Scientist: The target is a MarR family DNA-binding transcriptional regulator from Thermoclostridium caenicola: MVGSALALISAIRDRANRFLEEQMARHGLHGLVTSHGNILYNLFIHKEMSMKELSRVTGKDKSTITALVNKLLDLGYVTRKRDPEDQRSYCVSLTPKGAAMEKAFFQISEELMTTLYRGISEEEQQQLVALLKRIKDNF

The starting nanobody, numbered sequentially along its chain, is: QVQLQESGGGLVQAGGSLRLSCAVSGITVSKAFMYWYRQAPGKQRELVAIILISGSTEYADSAKGRFTISRDNTKNTVYLQMDNLKPEDTAVYYCNALQWPSSYWGQGTQVTVSS

Predicted structure:
Amino acid sequence: MVGSALALISAIRDRANRFLEEQMARHGLHGLVTSHGNILYNLFIHKEMSMKELSRVTGKDKSTITALVNKLLDLGYVTRKRDPEDQRSYCVSLTPKGAAMEKAFFQISEELMTTLYRGISEEEQQQLVALLKRIKDNF
Amino acid sequence: QVQLQESGGGLVQAGGSLRLSCAVSGITVSKAFMYWYRQAPGKQRELVAIILISGSTEYADSAKGRFTISRDNTKNTVYLQMDNLKPEDTAVYYCNALQWPSSYWGQGTQVTVSS
Repeated sequence: MVGSALALISAIRDRANRFLEEQMARHGLHGLVTSHGNILYNLFIHKEMSMKELSRVTGKDKSTITALVNKLLDLGYVTRKRDPEDQRSYCVSLTPKGAAMEKAFFQISEELMTTLYRGISEEEQQQLVALLKRIKDNF
Repeated sequence: QVQLQESGGGLVQAGGSLRLSCAVSGITVSKAFMYWYRQAPGKQRELVAIILISGSTEYADSAKGRFTISRDNTKNTVYLQMDNLKPEDTAVYYCNALQWPSSYWGQGTQVTVSS
């Protein structure tokens, strides 16, 4: 049995994340990690979200979400306000600067997909996905 | 689970029109960036049109003024209206959905424009 598949899948995920962070920086999203991108993406959809909702959709604990939101707030991508009915809670929404990043997310994803499949034919891409699905279904 | 199915392609004379449809399941079209791409024989795949989550649209230079992307959220479907078609528009047209950071492709629909 060929034994390198899991190590390669893990390495691919790690390198793809690093690539995303690099492309975010090149598109003006400096000093951010992919979890900041996930927060911004969800705010494009939902417009305003509580800290609890952000924790749920990102899978991050409350202290981690607080740090991520503070960074976005410091850079002017988001704003927050206390919930008038629960002063221990905040709601987060996009600033105009944050909303303007929607086009960059499209461009960054295209760069990722182009890099991921460079030198790989459409037929090979289909074969790859089919094999990964079969492996997934074994668990 | 996510499936994109294109339809509406075919043979049309230059100057004609076609409307492509992309029926989507497993993902909500208003919560994804939606794209049309095309690939002519022997050429690389190229972007044609985008509809962003906000509803804003963008077009490649080759499509501006002739093609219109739209979506119908009740049918969970994205459209590409193609007017004033030219032989150079001949290609397989693909629908794509981006649900950050993942993307999903349809199988494509052939458009052939005769002179």

Colleague: All structures and binding changes here are computed predictions, not measurements.

Scientist: Is I53K, in the binder's CDR2, likely to hurt the interaction?

Colleague: Yes, it likely hurts. Ile53 rests against the target's Tyr41, Phe44 and Ile45, and its backbone hydrogen-bonds to the target's Glu102. The lysine mutant has no reliable predicted pose, perhaps because a charge suits that hydrophobic patch poorly.

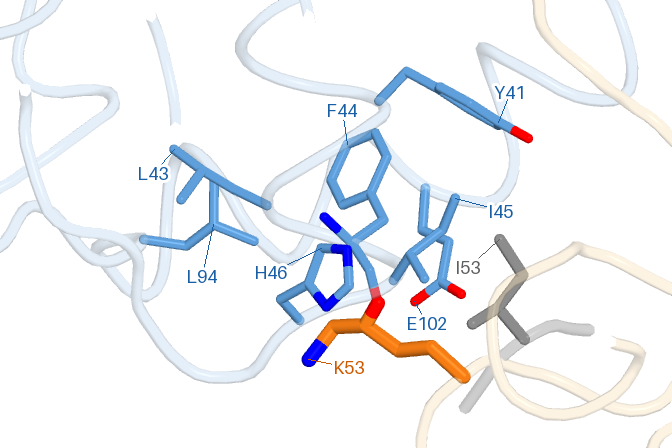
I53K near the target's Tyr41, Phe44 and Ile45, with the old side chain gray, the new one orange and target residues blue. These views use one predicted model apiece and draw its polar contacts as dashes; the text counts only contacts that most of the models share.

Scientist: Might a mutant with F33R, Y35I, I50F and I53F bind more poorly?

Colleague: Yes, poorer binding is expected. The binder's Phe33 in CDR1, Tyr35 and Ile50 all lie against the target's Phe106, so three substitutions disturb one cluster while the fourth enlarges position 53. No convincing complex emerges, and the blame cannot be divided. The start remains the working design.

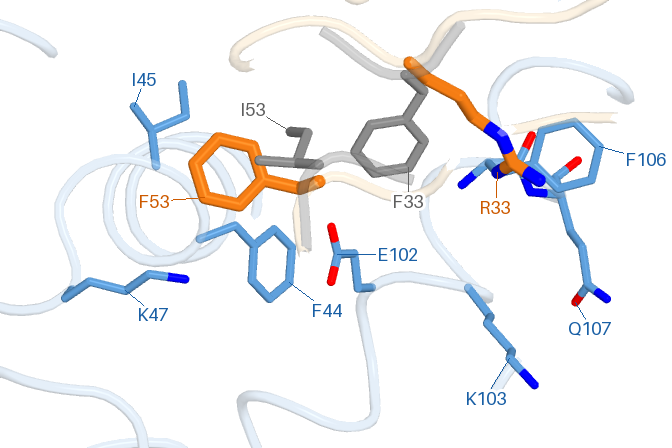
I53F and F33R, laid onto the earlier design's pose, near the target's Phe44, Ile45, Glu102 and Phe106.

Scientist: If we introduce K31D in CDR1, should we expect the binder to improve?

Colleague: Yes, a large improvement is predicted, and this becomes the working design. Like the lysine, Asp31 touches the target's Ile45 and hydrogen-bonds through its backbone to the target's Tyr41. The binder's Trp100 even loses contact with the target's Ser109, so the contacts don't explain the gain. The reversed charge may matter.

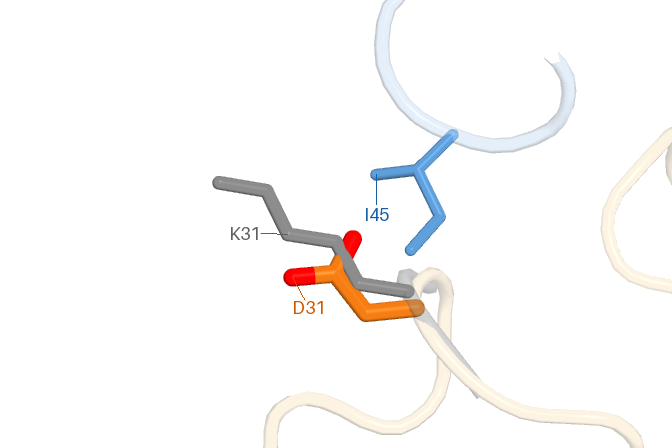
K31D beside the target's Ile45.

Scientist: Is P101L, in CDR3, an upgrade over the working design?

Colleague: Yes, it's a predicted upgrade, and we keep it. Pro101 touches the target's Leu20 and Leu112, with a backbone hydrogen bond to Ser109. Leucine retains only Leu20, but the binder's Trp100 takes over the bond to Ser109. The binder's Leu52 and Leu98 also reach the target's Lys103 and Glu110 respectively, while Tyr35 loses a hydrogen bond to that glutamate. Removing proline's rigid ring may let the loop settle better.

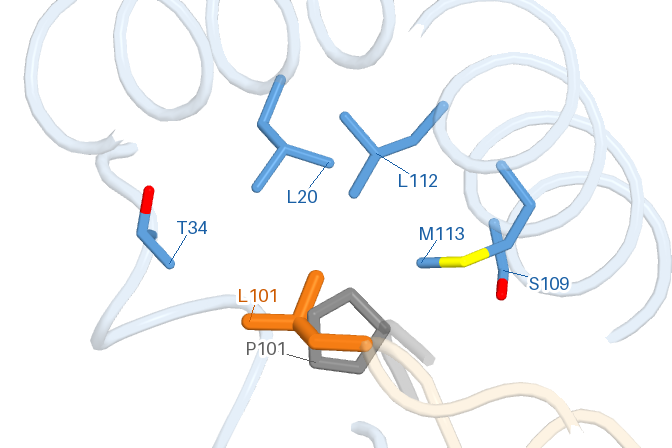
P101L near the target's Leu20, Ser109 and Leu112.

Scientist: How does the F33L mutant compare with the working design in affinity?

Colleague: It is predicted to fall far short. Phe33 spans the target's Tyr41, Glu102, Phe105 and Phe106, whereas leucine reaches only Glu102 and Phe106. Despite a few new contacts elsewhere, the binder's Tyr35, Leu47 and Ile50 all come away from Phe106. The broad aromatic ring seems to organize this cluster.

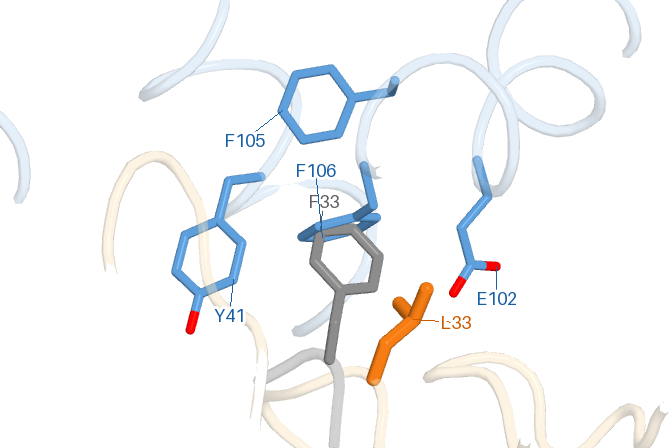
F33L among the target's Tyr41, Glu102, Phe105 and Phe106.

Scientist: Is A32V, next door in CDR1, likely to weaken the interaction?

Colleague: No, predicted binding stays about the same. Alanine and valine both only graze the target's Tyr41, so the added bulk apparently has little to work with. The working design keeps alanine.

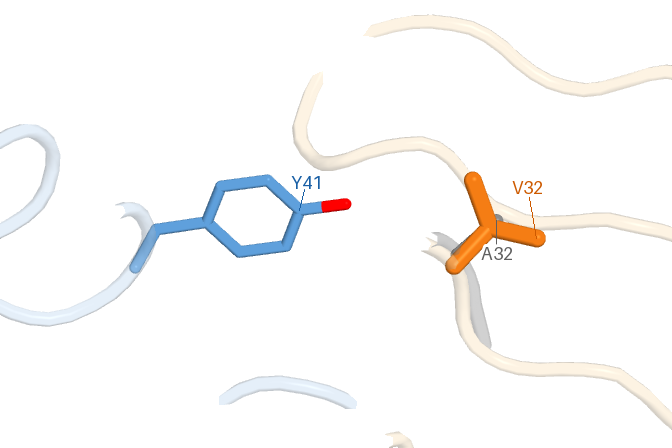
A32V near the target's Tyr41.

Scientist: Would A32V, F33I, Y35F and L52T together be expected to bind more poorly?

Colleague: Yes, far poorer binding is expected, with no trustworthy pose. Valine is harmless alone. The others remove Phe33's ring, Tyr35's hydroxyl and the leucine that lies against the target's Glu102 and Lys103. Losing the ring is a plausible cause, but this mutant doesn't isolate it.

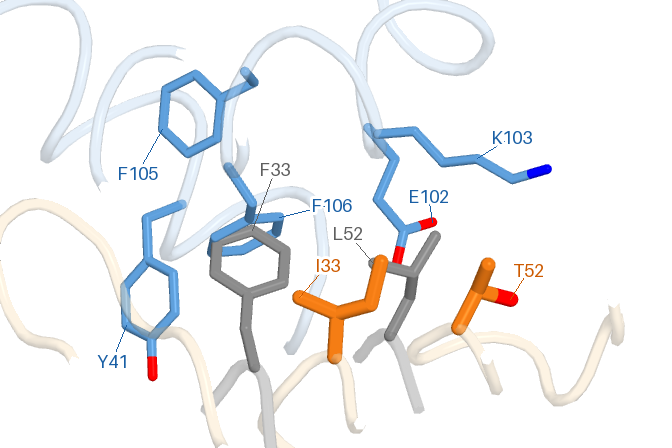
F33I and L52T near the target's Tyr41, Glu102, Lys103, Phe105 and Phe106.

Scientist: Should we expect an improvement from I53N?

Colleague: No, expect a steep decline, and the mutant cannot be placed on the target with confidence. Asparagine is close to isoleucine in size and uncharged, but polar. Together with the lysine result, this suggests that the target's Tyr41, Phe44 and Ile45 want a nonpolar partner.

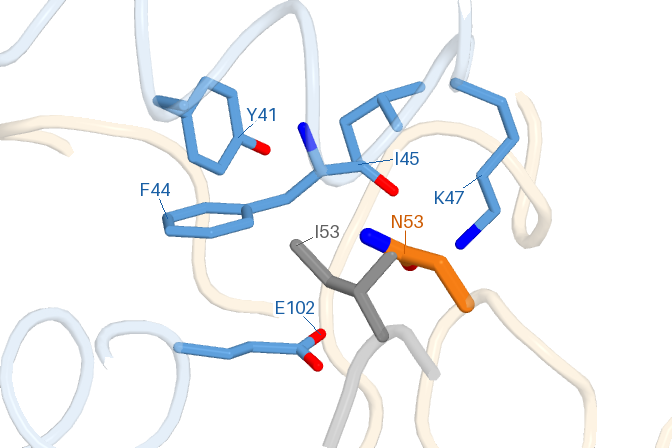
I53N near the target's Tyr41, Phe44 and Ile45.

Scientist: Is W100M, in CDR3, an upgrade?

Colleague: No, it's a major predicted downgrade. Trp100 contacts the target's Leu20, Gly37, Asn38, Tyr41, Phe105, Ile108 and Ser109, hydrogen-bonding to Asn38 and, by its backbone, to Ser109. Methionine keeps only Tyr41, and the binder's Leu47 and Leu98 slip off the target's Phe106. A thin, flexible chain probably cannot fill the space that the indole occupies.

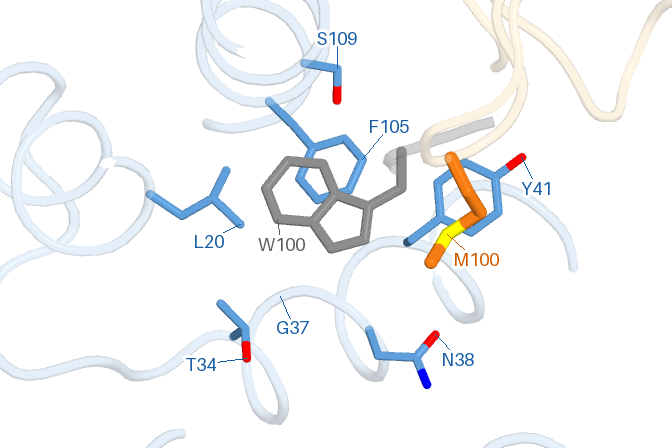
W100M among the target's Leu20, Gly37, Asn38, Tyr41, Phe105 and Ser109.

Scientist: How does a mutant with A32V, Q99D, S102G and S103R compare with the working design?

Colleague: It is predicted to outperform it, so all four substitutions carry forward. As before, binder positions 32 and 99 merely brush the target's Tyr41, and position 102 brushes its Met113. The new Arg103 in CDR3 keeps serine's contact with Met113 and adds a hydrogen bond to the target's Gln125.

The framework joins in too: the binder's Arg45 forms a salt bridge with the target's Glu122, and its Trp105 meets Glu122 and Gln125. This wider footprint may explain the gain, though no single substitution can take the credit.

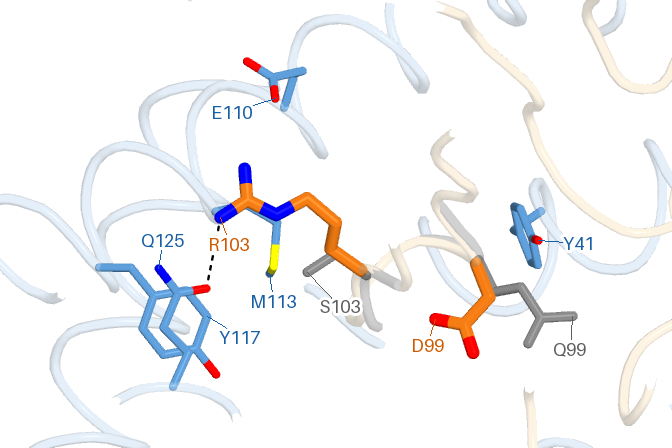
S103R and Q99D near the target's Tyr41, Glu110, Met113 and Gln125.

Scientist: Is L52S, in CDR2, likely to hurt?

Colleague: Yes, it likely hurts a great deal. Leu52 lies against the target's Glu102 and Lys103, and serine trades that for a hydrogen bond to Glu102. The binder's Phe33, Glu58 and Leu98 also lose packing against the target's Phe105, Lys103 and Phe106 respectively, with some new contacts elsewhere. Charged side chains have nonpolar stems, and covering them seems worth more here than the hydrogen bond.

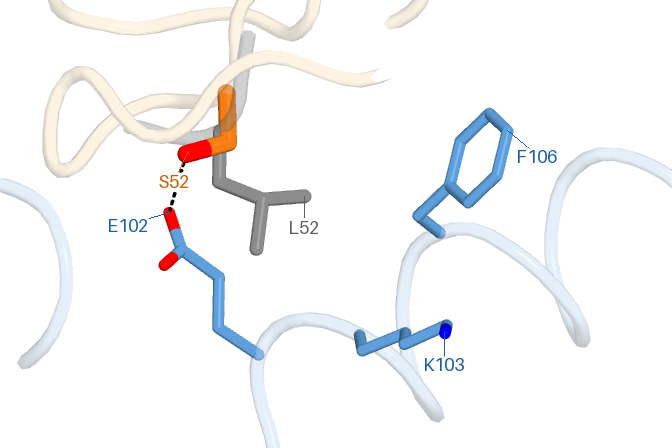
L52S near the target's Glu102, Lys103 and Phe106.

Scientist: Might F33I on its own bind more poorly?

Colleague: Yes, much poorer binding is expected. Of phenylalanine's partners on the target, isoleucine holds only Phe106. New backbone hydrogen bonds form from CDR3, but the binder's Leu52, Trp100 and Leu101 each lose some packing. As with leucine, being hydrophobic appears insufficient without the ring's reach.

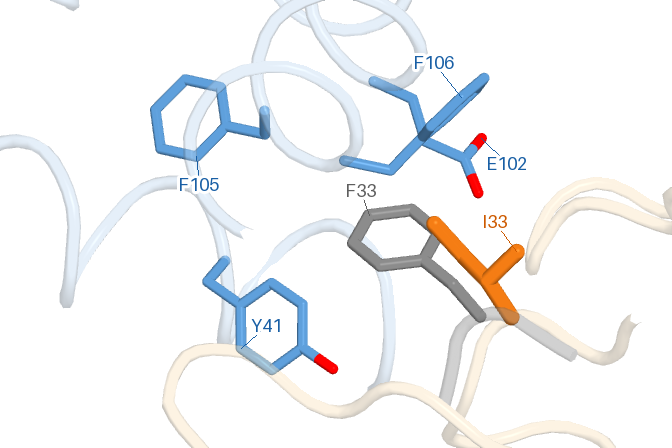
F33I among the target's Tyr41, Glu102, Phe105 and Phe106.

Scientist: If we combine F33I, Y35Q, L98I and L101S, should the binder improve?

Colleague: No, expect a large decline, with no dependable pose. F33I is already costly alone. The others put polar groups where the binder meets the target's Phe106 and Leu20, and reshape Leu98, which lies across the target's Phe106, Ser109 and Glu110. Their separate effects are unknown.

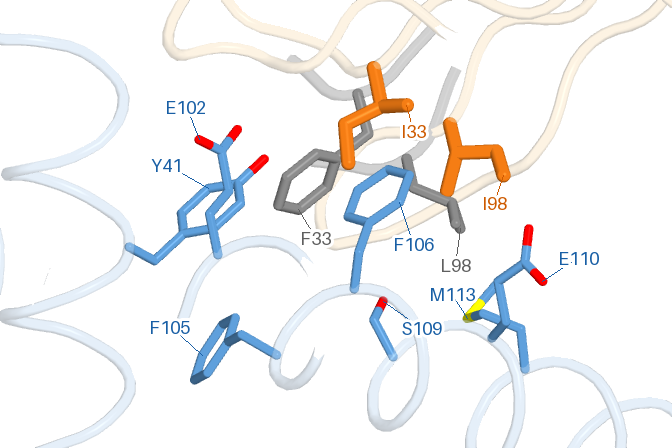
F33I and L98I near the target's Tyr41, Phe105, Phe106, Ser109 and Glu110.

Scientist: Is the mutant with I50K, I53V, D99N and L101K an upgrade?

Colleague: No, it's a severe predicted downgrade, and its placement is uncertain. Lysines replace the hydrophobic residues facing the target's Phe106 and Leu20, valine shortens position 53, and position 99, at the fringe, loses its charge. Burying the lysines could be expensive, but that is only an inference from a combined change.

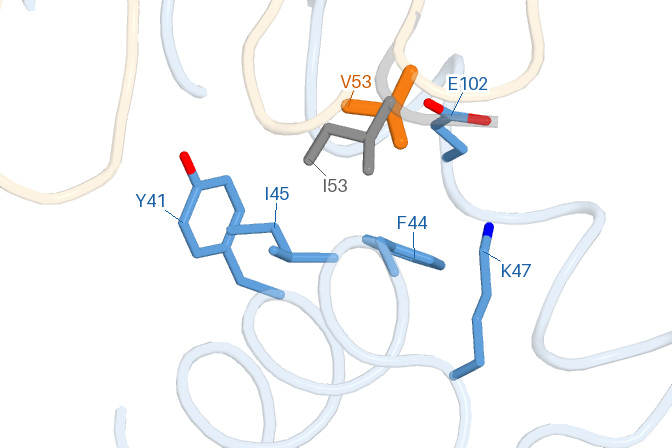
I53V near the target's Tyr41, Phe44 and Ile45.

Scientist: How does T28G, in CDR1, compare with the working design?

Colleague: Its predicted affinity matches closely, and we keep threonine. Neither residue makes lasting contact with the target. The binder's Trp100 loses its touch on the target's Gly37, and Arg103 its hydrogen bond to the target's Gln125, which suggests that neither contact is essential.

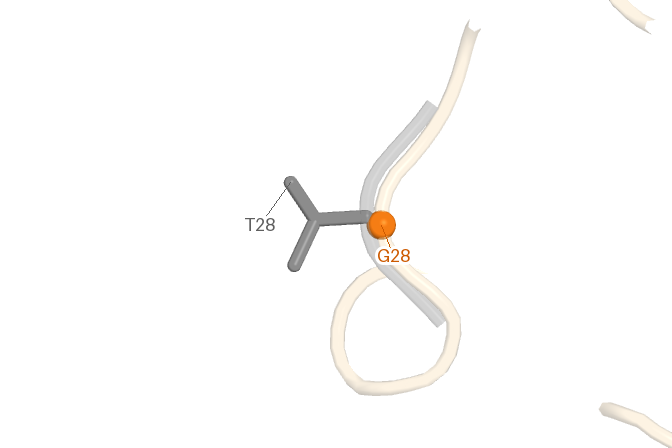
T28G, with no target residue close enough to be drawn.

Scientist: Is D31E likely to hurt the interaction?

Colleague: No, predicted binding is about the same, so aspartate stays. Glutamate preserves the backbone hydrogen bond to the target's Tyr41 and the contact with its Ile45. Since the two acids perform alike and aspartate far outdoes lysine, charge probably matters more here than length.

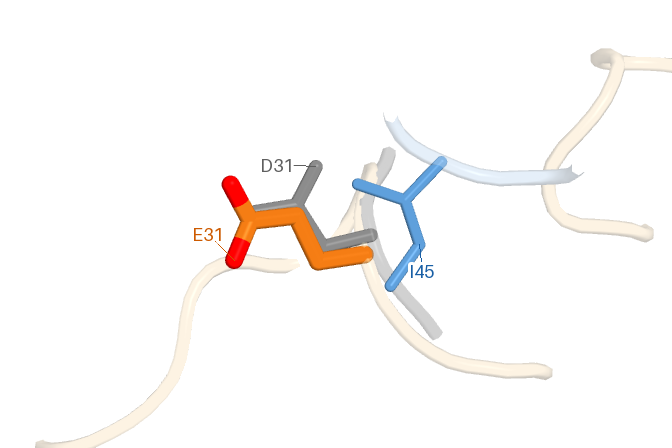
D31E beside the target's Ile45.

Scientist: Which design is best overall?

Colleague: The one carrying K31D, A32V, Q99D, P101L, S102G and S103R. It has a confidently modelled interface and is predicted to bind far better than the start: QVQLQESGGGLVQAGGSLRLSCAVSGITVSDVFMYWYRQAPGKQRELVAIILISGSTEYADSAKGRFTISRDNTKNTVYLQMDNLKPEDTAVYYCNALDWLGRYWGQGTQVTVSS

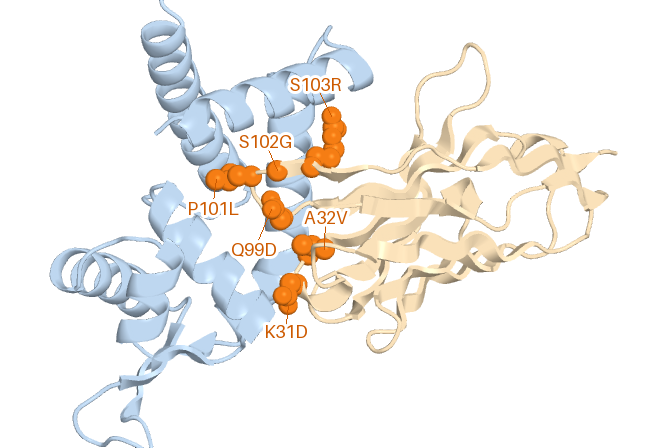
The whole final complex, with the target pale blue, the binder pale orange and side chains that differ from the start as orange spheres.

Scientist: What does this target want from a binder?

Colleague: The predictions favor large, well-fitted hydrophobic side chains against its helices. The binder's Trp100 reaches from the target's Leu20 to Tyr41, Phe105 and Ser109, and its Phe33 links Tyr41, Phe105 and Phe106. The binder's Ile53 covers the target's Tyr41, Phe44 and Ile45, while its Leu52 covers Glu102 and Lys103. Tyr35, Leu47, Ile50 and Leu98 of the binder surround the target's Phe106, though none is varied alone.

Around that core, they favor an acidic residue at binder position 31, leucine over proline at 101, and, as a group, the substitutions that extend the interface toward the target's Glu122 and Gln125. Binder positions 28 and 32 tolerate the changes tried. Avoid replacing the rings at 33 and 100 with smaller side chains, putting polar residues at 52 or 53, or restoring lysine at 31.